The target is a PRC-barrel domain-containing protein from Streptomyces.

Target sequence: MLFTQAKGRNVIALTTAESLATVTGIAIAPAPARIAAVRVKTRGPGTQVTWNDVHSFGPDAVTVRTPDTIQGDQDTTAPTDKHHDPIGKRLLTETGQNLGSLDDIDFDETTGHIKRLIMAGQDIPGERLLGAGTYAIAVAAP

Starting minibinder: SNLEQAISDTKDLINLNVKNGVLSEKERKALMDQLEAAKKSKASLLRFFVRLLSKADYPEKLPGTVKFILDVFMQ

Predicted complex (target, then binder):
């Protein structure tokens, strides 16, 4: 599924049936290329849900088991804050070639694996992902 | 020279990320060793720096420094 279609989707706790947050962004990680966290907007201090705490990533809602699965950026050592959101970031190859900006991510909503990095020119297979920093997304050469 | 400055700025970025807790001391040592090995050419320096950008965090107020380093290593 394409991540940008999920922006604004409600995050619902199964134990309370309450909407806790809305999806605002994403964080990714390499080896394997995957969704590391779903970034959210809450009324409180929570900013993200790690992928392993996502119960289901459904077409109508993202579900989590309990409200305490939503964490702040300070609760993780992983690079999952808003400055690591890859959407709109430049892609650089290991040879310094700028491939343009990332428009979207096609991922498996069951496993969180990244299938493709969606670009205006040509999509990049997810397995080429080397990492996503605050300046750029690095990809391997073809 | 611009090359010496770009290498120095790259070390400063590594050290800043260690100070800020983004990188560990073990990672700093490995990255400094890799940077030393990369000095053999601008192509290897560029490859090293692009990979560093995929791991490191840096303040948004330093985007000119990253552009400078990329421009020097790409020449």
């Amino acid at each position: 599924m394409l991540f940008t279609q999920a922006k604004g989707r409600n995050v619902i706790a199964l134990t309370t049936a309450e909407s806790l947050a809305t999806v605002t962004g994403i964080a990714i990680a390499p080896a394997p290329a995957r969704i590391a966290a779903v970034r959210v907007k809450t009324r409180g201090p929570g900013t993200q849900v790690t992928w392993n705490d996502v119960h289901s990533f459904g077409p109508d809602a993202v579900t989590v088991r309990t409200p305490d699965t939503i964490q702040g950026d300070q609760d993780t050592t992983a690079p999952t804050d808003k400055h690591h959101d890859p959407i709109g970031k430049r892609l650089l190859t290991e040879t310094g070639q700028n491939l343009g900006s990332l428009d979207d991510i096609d991922f498996d909503e069951t496993t969180g694996h990244i299938k493709r990095l969606i670009m205006a020119g040509q999509d990049i297979p997810g397995e080429r992902l080397l990492g996503a920093g605050t300046y750029a997304i690095a990809v391997a050469a073809p | 020279s611009n090359l010496e400055q770009a290498i120095s700025d790259t070390k400063d970025l590594i050290n800043l990320n260690v100070k800020n807790g983004v990188l560990s001391e073990k990672e700093r040592k490995a990255l400094m060793d890799q940077l030393e090995a990369a000095k053999k050419s601008k192509a290897s320096l560029l490859r090293f720096f692009v990979r560093l950008l995929s791991k490191a965090d840096y303040p948004e107020k330093l985007p000119g420094t990253v552009k400078f380093i990329l421009d020097v290593f790409m020449q």

Every structure and binding change described here is a computational prediction, not a measurement.

If we swap in R47->Y and K67->V for the first trial, does the binder hold onto the target any differently?

Prediction: Yes, it loses hold. Binder R47, on helix 3, originally rests against target E94, while K67 on helix 4 only grazes target Y135. The variant has no reliable placement, so its new contacts are unknown. Losing a positive charge beside the acidic E94 is a plausible cause, though either substitution could be responsible. The starting design remains the template, the best design so far, on which each trial builds.

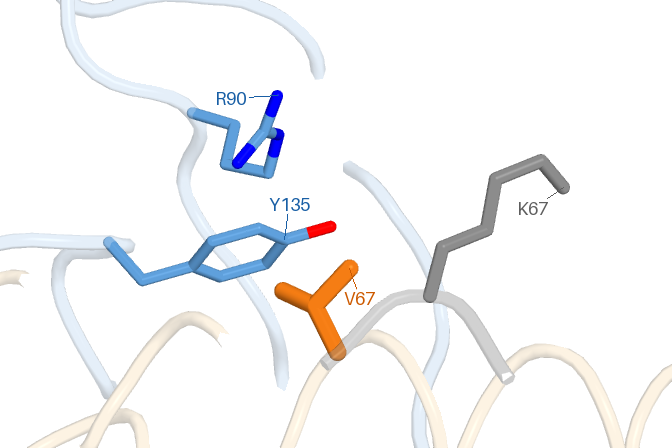
K67->V laid onto the earlier pose, with the old side chain gray, the new one orange, and target R90 and Y135 blue. The close-ups each come from a single predicted structure, whose polar contacts are dashed; the description keeps to bonds found in a majority of the models.

Suppose S54->G were present. Would this design become a poorer binder?

Prediction: No, a better one. Serine on binder helix 3 sits against target G131, whereas glycine forms backbone-to-backbone hydrogen bonds with target A132 and G133. Nearby, binder A56 gains a similar bond with target T134. Removing the side chain probably lets the two main chains come close enough to pair. G54 joins the template.

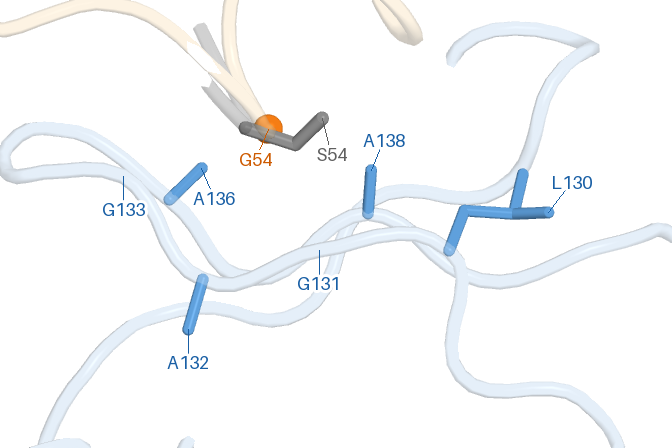
S54->G beside target G131, A132 and G133.

Does L46->V with P63->E bring about stronger binding than the template's?

Prediction: Yes, stronger binding results. On binder helix 3, the shorter valine keeps leucine's contact with target T95 but gives up G96. On helix 4, proline had no steady partner, while glutamate forms a salt bridge with target R90 and leans on Y135. Those new contacts are an appealing explanation, but this trial cannot divide the credit. Both substitutions carry forward.

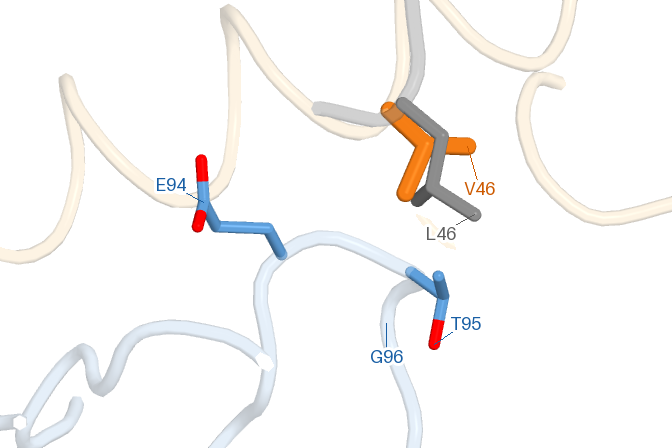
L46->V next to target E94, T95 and G96.

Is V46->Q together with R47->K likely to strengthen binding?

Prediction: No, it probably weakens it greatly. In the template, binder V46 touches target T95, and R47 lies against target E94, making both a salt bridge and a backbone hydrogen bond. The variant finds no convincing position. Lysine keeps the charge, so the cost may come from losing arginine's shape, putting a longer polar side chain at 46, or both. The template stands.

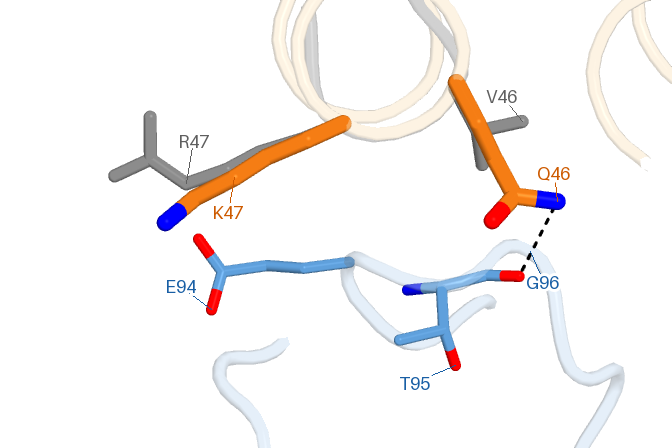
V46->Q and R47->K near target E94, T95 and G96.

Would A56->H plus K67->F hurt the binder's grip?

Prediction: Yes, it would weaken binding sharply. In this template, A56 in the binder's loop only brushes target G133 and T134, and K67 hardly reaches target Y135. Such light contacts do not explain the loss, and the variant's pose is too uncertain to show what the two rings do. Neither is kept.

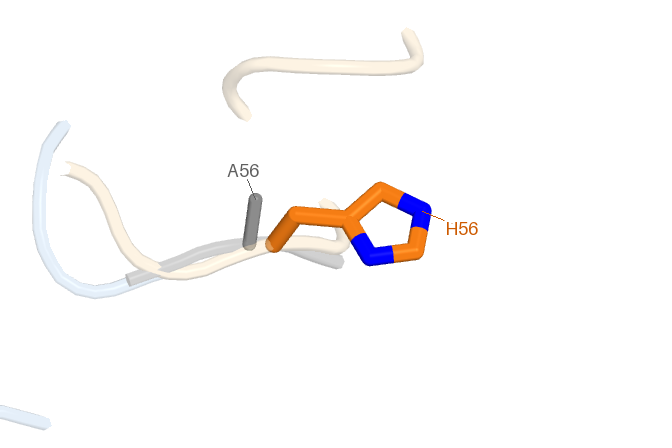
A56->H, with no target residue close enough to be drawn.

If we swap in A56->Q alone, does the binder hold on any differently?

Prediction: Yes, it loses much of its hold. Alanine's faint contact with target G133 and T134 gives way to a complex that cannot be modelled with confidence. This time binder position 56 is isolated as the cause. Perhaps a small side chain helps the loop take the shape it needs to meet the target. Alanine stays.

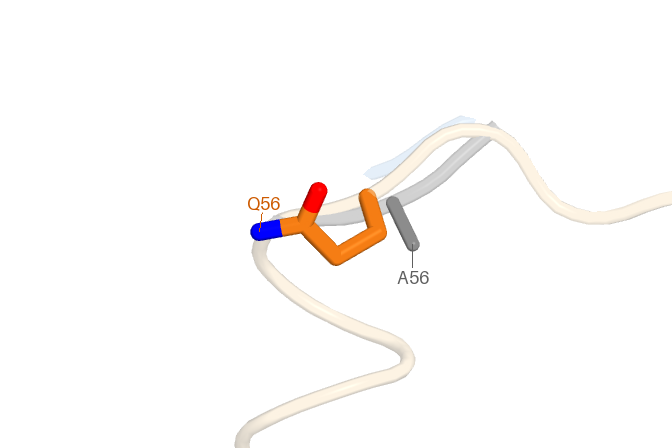
A56->Q, with no target residue near enough to appear.

Suppose V50->L and Y58->Q were present. Would the result be a poorer binder?

Prediction: Yes, a far poorer one. Binder V50 on helix 3 nestles among target L92, E94 and A138, while loop residue Y58 makes a backbone hydrogen bond to target T134. No clear binding arrangement emerges for the variant. Leucine may be too long for the space valine fills, although glutamine could also disturb the loop. The template is unchanged.

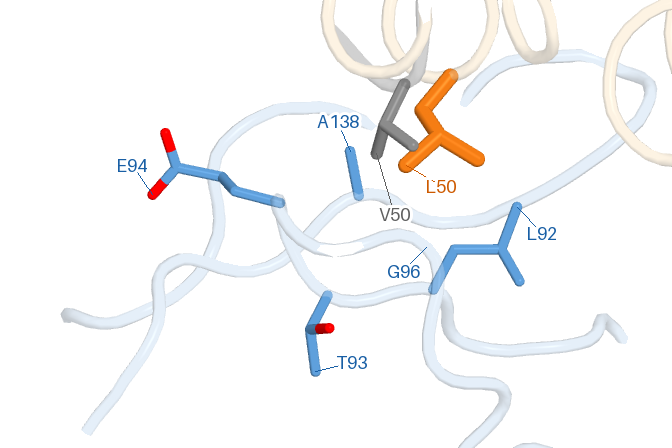
V50->L laid onto the earlier pose, among target L92, E94 and A138.

Does G54->N with K67->N make for stronger binding than the template's?

Prediction: No, binding weakens severely. Binder G54 pairs with the backbone of target A132 and G133, whereas K67 merely skims target Y135. The variant cannot be placed reliably. Suspicion falls on position 54, where restoring a side chain could push the backbones apart, but the trial does not isolate it. Both substitutions are dropped.

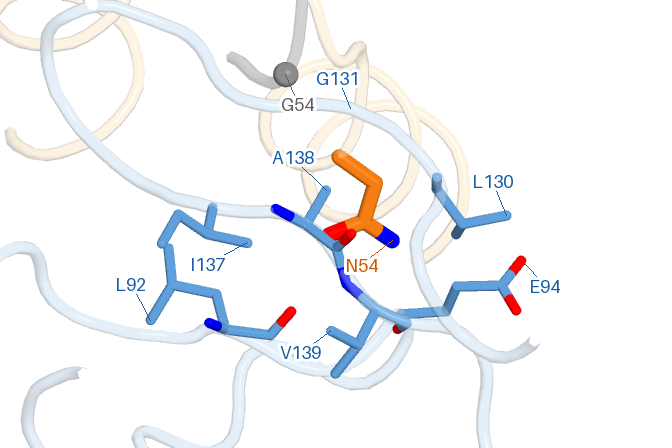
G54->N laid onto the earlier pose, near target L130, G131 and A138.

Is V46->K combined with L70->V likely to strengthen binding?

Prediction: No, it probably weakens it a great deal. Binder V46 meets target T95, and L70 on helix 4 lightly touches target L92 and Y135. Where their replacements would sit is unresolved. Lysine brings a long, charged chain to a compact contact, and shortening L70 might loosen the binder's own packing. Neither carries forward.

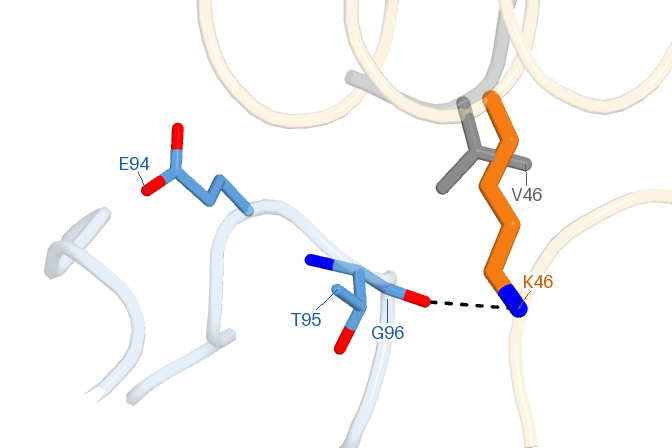
V46->K beside target E94, T95 and G96.

Would R51->K hurt the binder's grip on the target?

Prediction: Yes, it would weaken binding. From binder helix 3, R51 forms a salt bridge with target E94 and lies against L130. With lysine, the pose becomes uncertain. Positive charge alone seems insufficient: arginine's longer reach and flat tip may let it serve both partners at once. The template keeps R51.

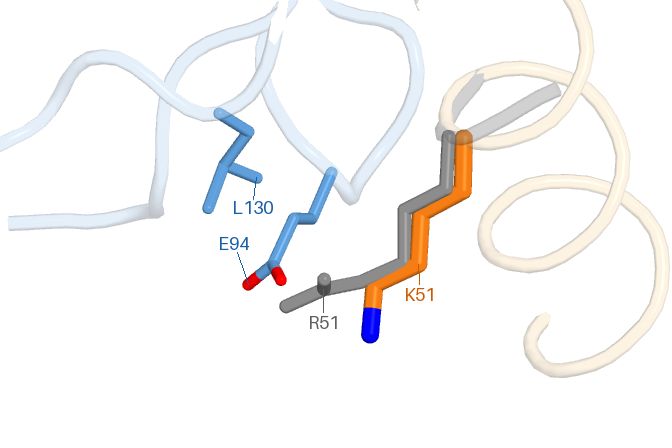
R51->K with target E94 and L130.

If we swap in V46->H, does the binder's hold change?

Prediction: Yes, it holds on far less well. Valine fits against target T95, while the histidine variant has no dependable fit to the target. As a lone substitution, this shows that binder position 46 is sensitive in its own right. A preference for a nonpolar, aliphatic side chain would also fit the glutamine and lysine trials. Valine remains.

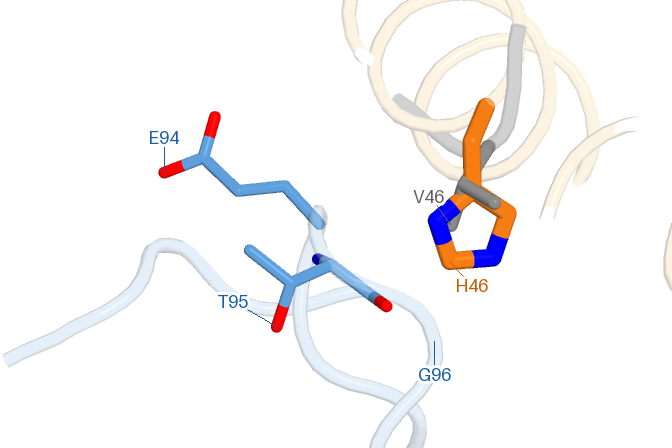
V46->H alongside target E94, T95 and G96.

Suppose D57->H and Y58->V were present. Would this design become a poorer binder?

Prediction: No, a much better one. In the binder's loop, histidine keeps aspartate's contact with target T134 but loses its hydrogen bond to target H84. Valine retains the backbone hydrogen bond to T134 and adds packing against target Y135. Elsewhere, binder E63 loses its salt bridge with target R90, so neither lost bond appears essential. A compact hydrophobic group may suit the Y135 ring, though the gain cannot be assigned to either substitution alone. Both enter the template.

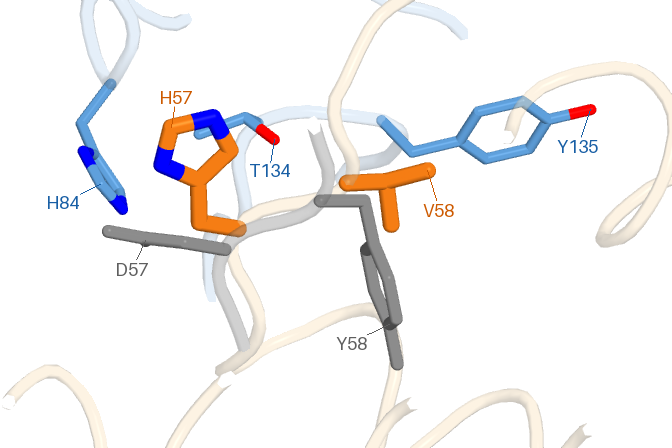
D57->H and Y58->V with target H84, T134 and Y135.

Does V50->Q with E63->Y bring about stronger binding than the new template's?

Prediction: No, binding weakens dramatically. Binder V50 is tucked against target L92, E94 and A138, and E63 rests on target Y135. The variant yields no trustworthy pose. A polar amide is probably a poor match for valine's largely greasy surroundings, and a bulky tyrosine at 63 may add to the trouble. Both are set aside.

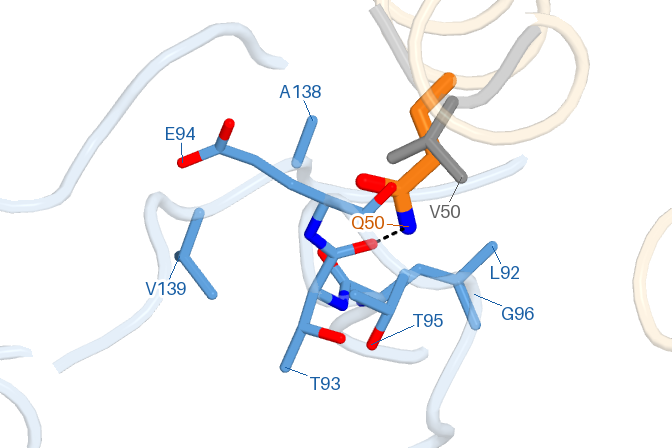
V50->Q among target L92, E94 and A138.

Is R47->L paired with A56->K likely to strengthen binding?

Prediction: No, it probably weakens it drastically. Binder R47 contacts target E94, and in this template A56 again shares a backbone hydrogen bond with target T134. The new contacts cannot be read with confidence. Leucine removes a complementary charge, while lysine enlarges a position where glutamine alone was already costly. The template stays as it is.

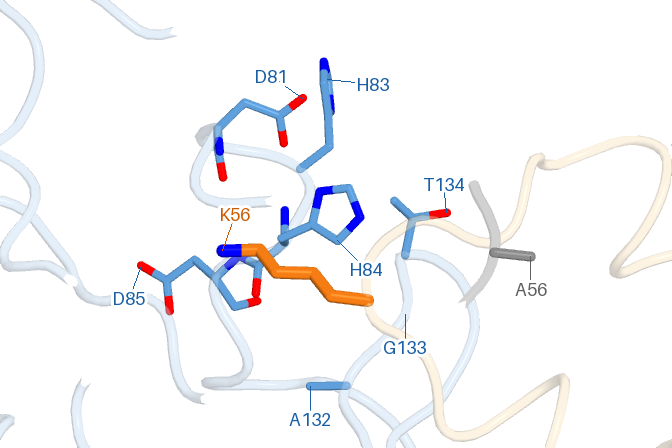
A56->K laid onto the earlier pose, near target H84, G133 and T134.

Would V50->D plus A56->S hurt the binder's grip?

Prediction: Yes, it would weaken binding greatly. The template has V50 against target L92, E94 and A138, and A56 bonded to the backbone of target T134; the variant settles into no clear position. Aspartate would put a negative charge beside both hydrophobic residues and an acid, a likelier culprit than the modest change to serine, though the two are not separated. Neither is adopted.

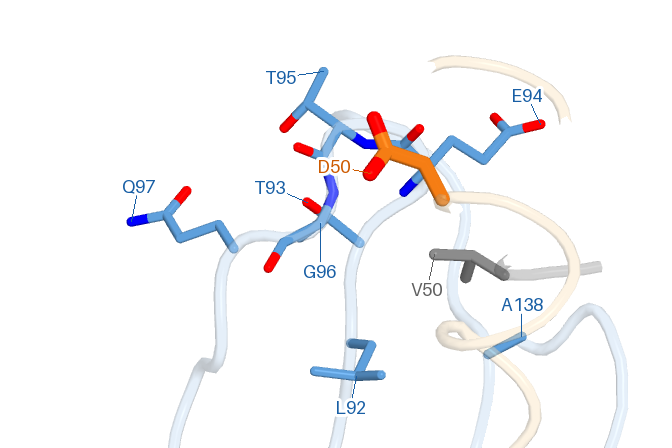
V50->D laid onto the earlier pose, facing target L92, E94 and A138.

If we swap in V66->K, does the binder hold onto the target any differently?

Prediction: Yes, its hold is much weaker. V66 on binder helix 4 presses against target Y135, as do binder L53, V58 and E63. With lysine, the docking is unclear. A long, charged side chain probably disrupts this mostly hydrophobic cradle for the ring. V66 is retained.

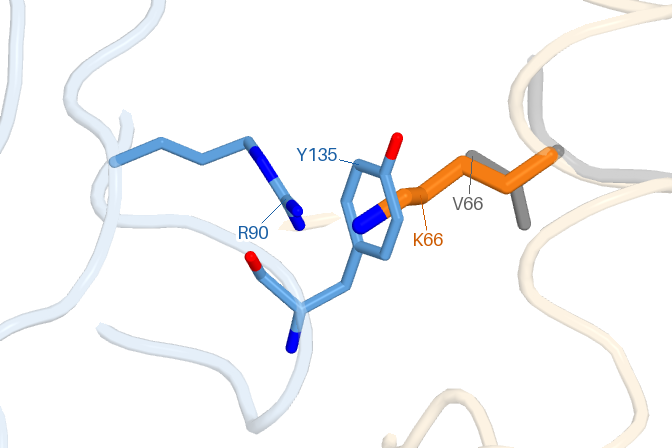
V66->K laid onto the earlier pose, beside target R90 and Y135.

Suppose R47->N and G54->E were present. Would this make a poorer binder?

Prediction: Yes, a far poorer one. Binder R47 lies along target E94, and G54 hydrogen-bonds to the main chain of target A132 and G133. The variant has no reliable pose to compare. Glutamate would plausibly obstruct that close approach, while asparagine lacks arginine's reach and charge. Neither substitution is kept.

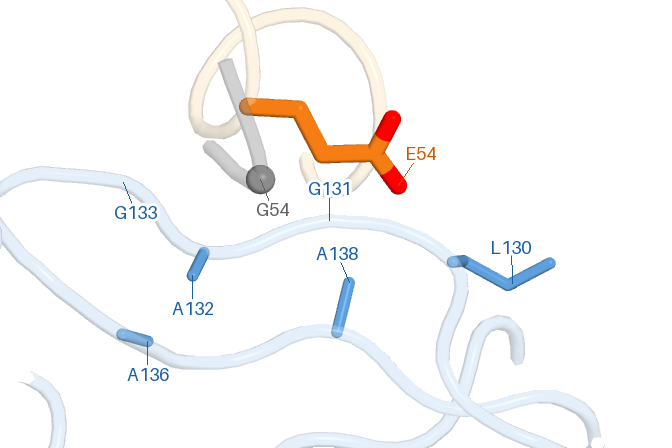
G54->E near target G131, A132 and G133.

The best design overall is the template carrying L46->V, S54->G, D57->H, Y58->V and P63->E. It is predicted to bind far better than the start, with a confidently modelled interface.

Final sequence: SNLEQAISDTKDLINLNVKNGVLSEKERKALMDQLEAAKKSKASLVRFFVRLLGKAHVPEKLEGTVKFILDVFMQ

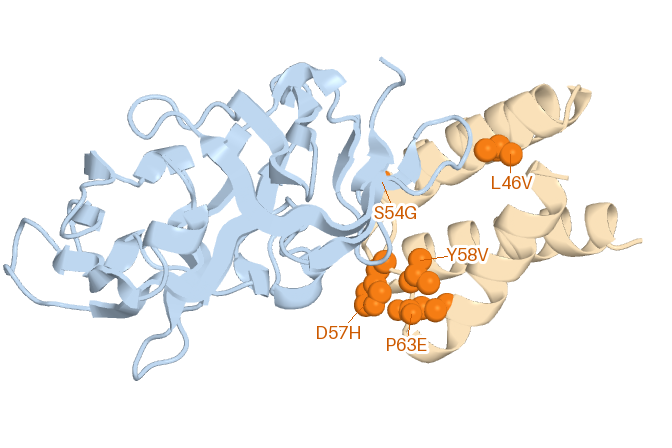
The whole final complex, with the target pale blue, the binder pale orange, and side chains that differ from the start as orange spheres.

So what does this target want from a binder? The predictions favor close backbone pairing with target A132, G133 and T134, supported by glycine at binder position 54 and alanine at 56. Next along the loop, they favor H57 and V58 as a pair, meeting target T134 and Y135.

Around that pairing, they favor mostly nonpolar packing: binder V46 on target T95, V50 against target L92 and A138, and L53, V58 and V66 around target Y135, joined by E63. Binder M74 touches target G96 but, like L53, is untested. Target E94 is best served by arginine at binder position 51, and probably at 47, although 47 is never changed alone.

The predictions argue against larger side chains at 54 and 56, polar or charged ones at 46 and 50, and lysine at 66 or 51. The advice for 50 is less certain, since it rests entirely on paired substitutions.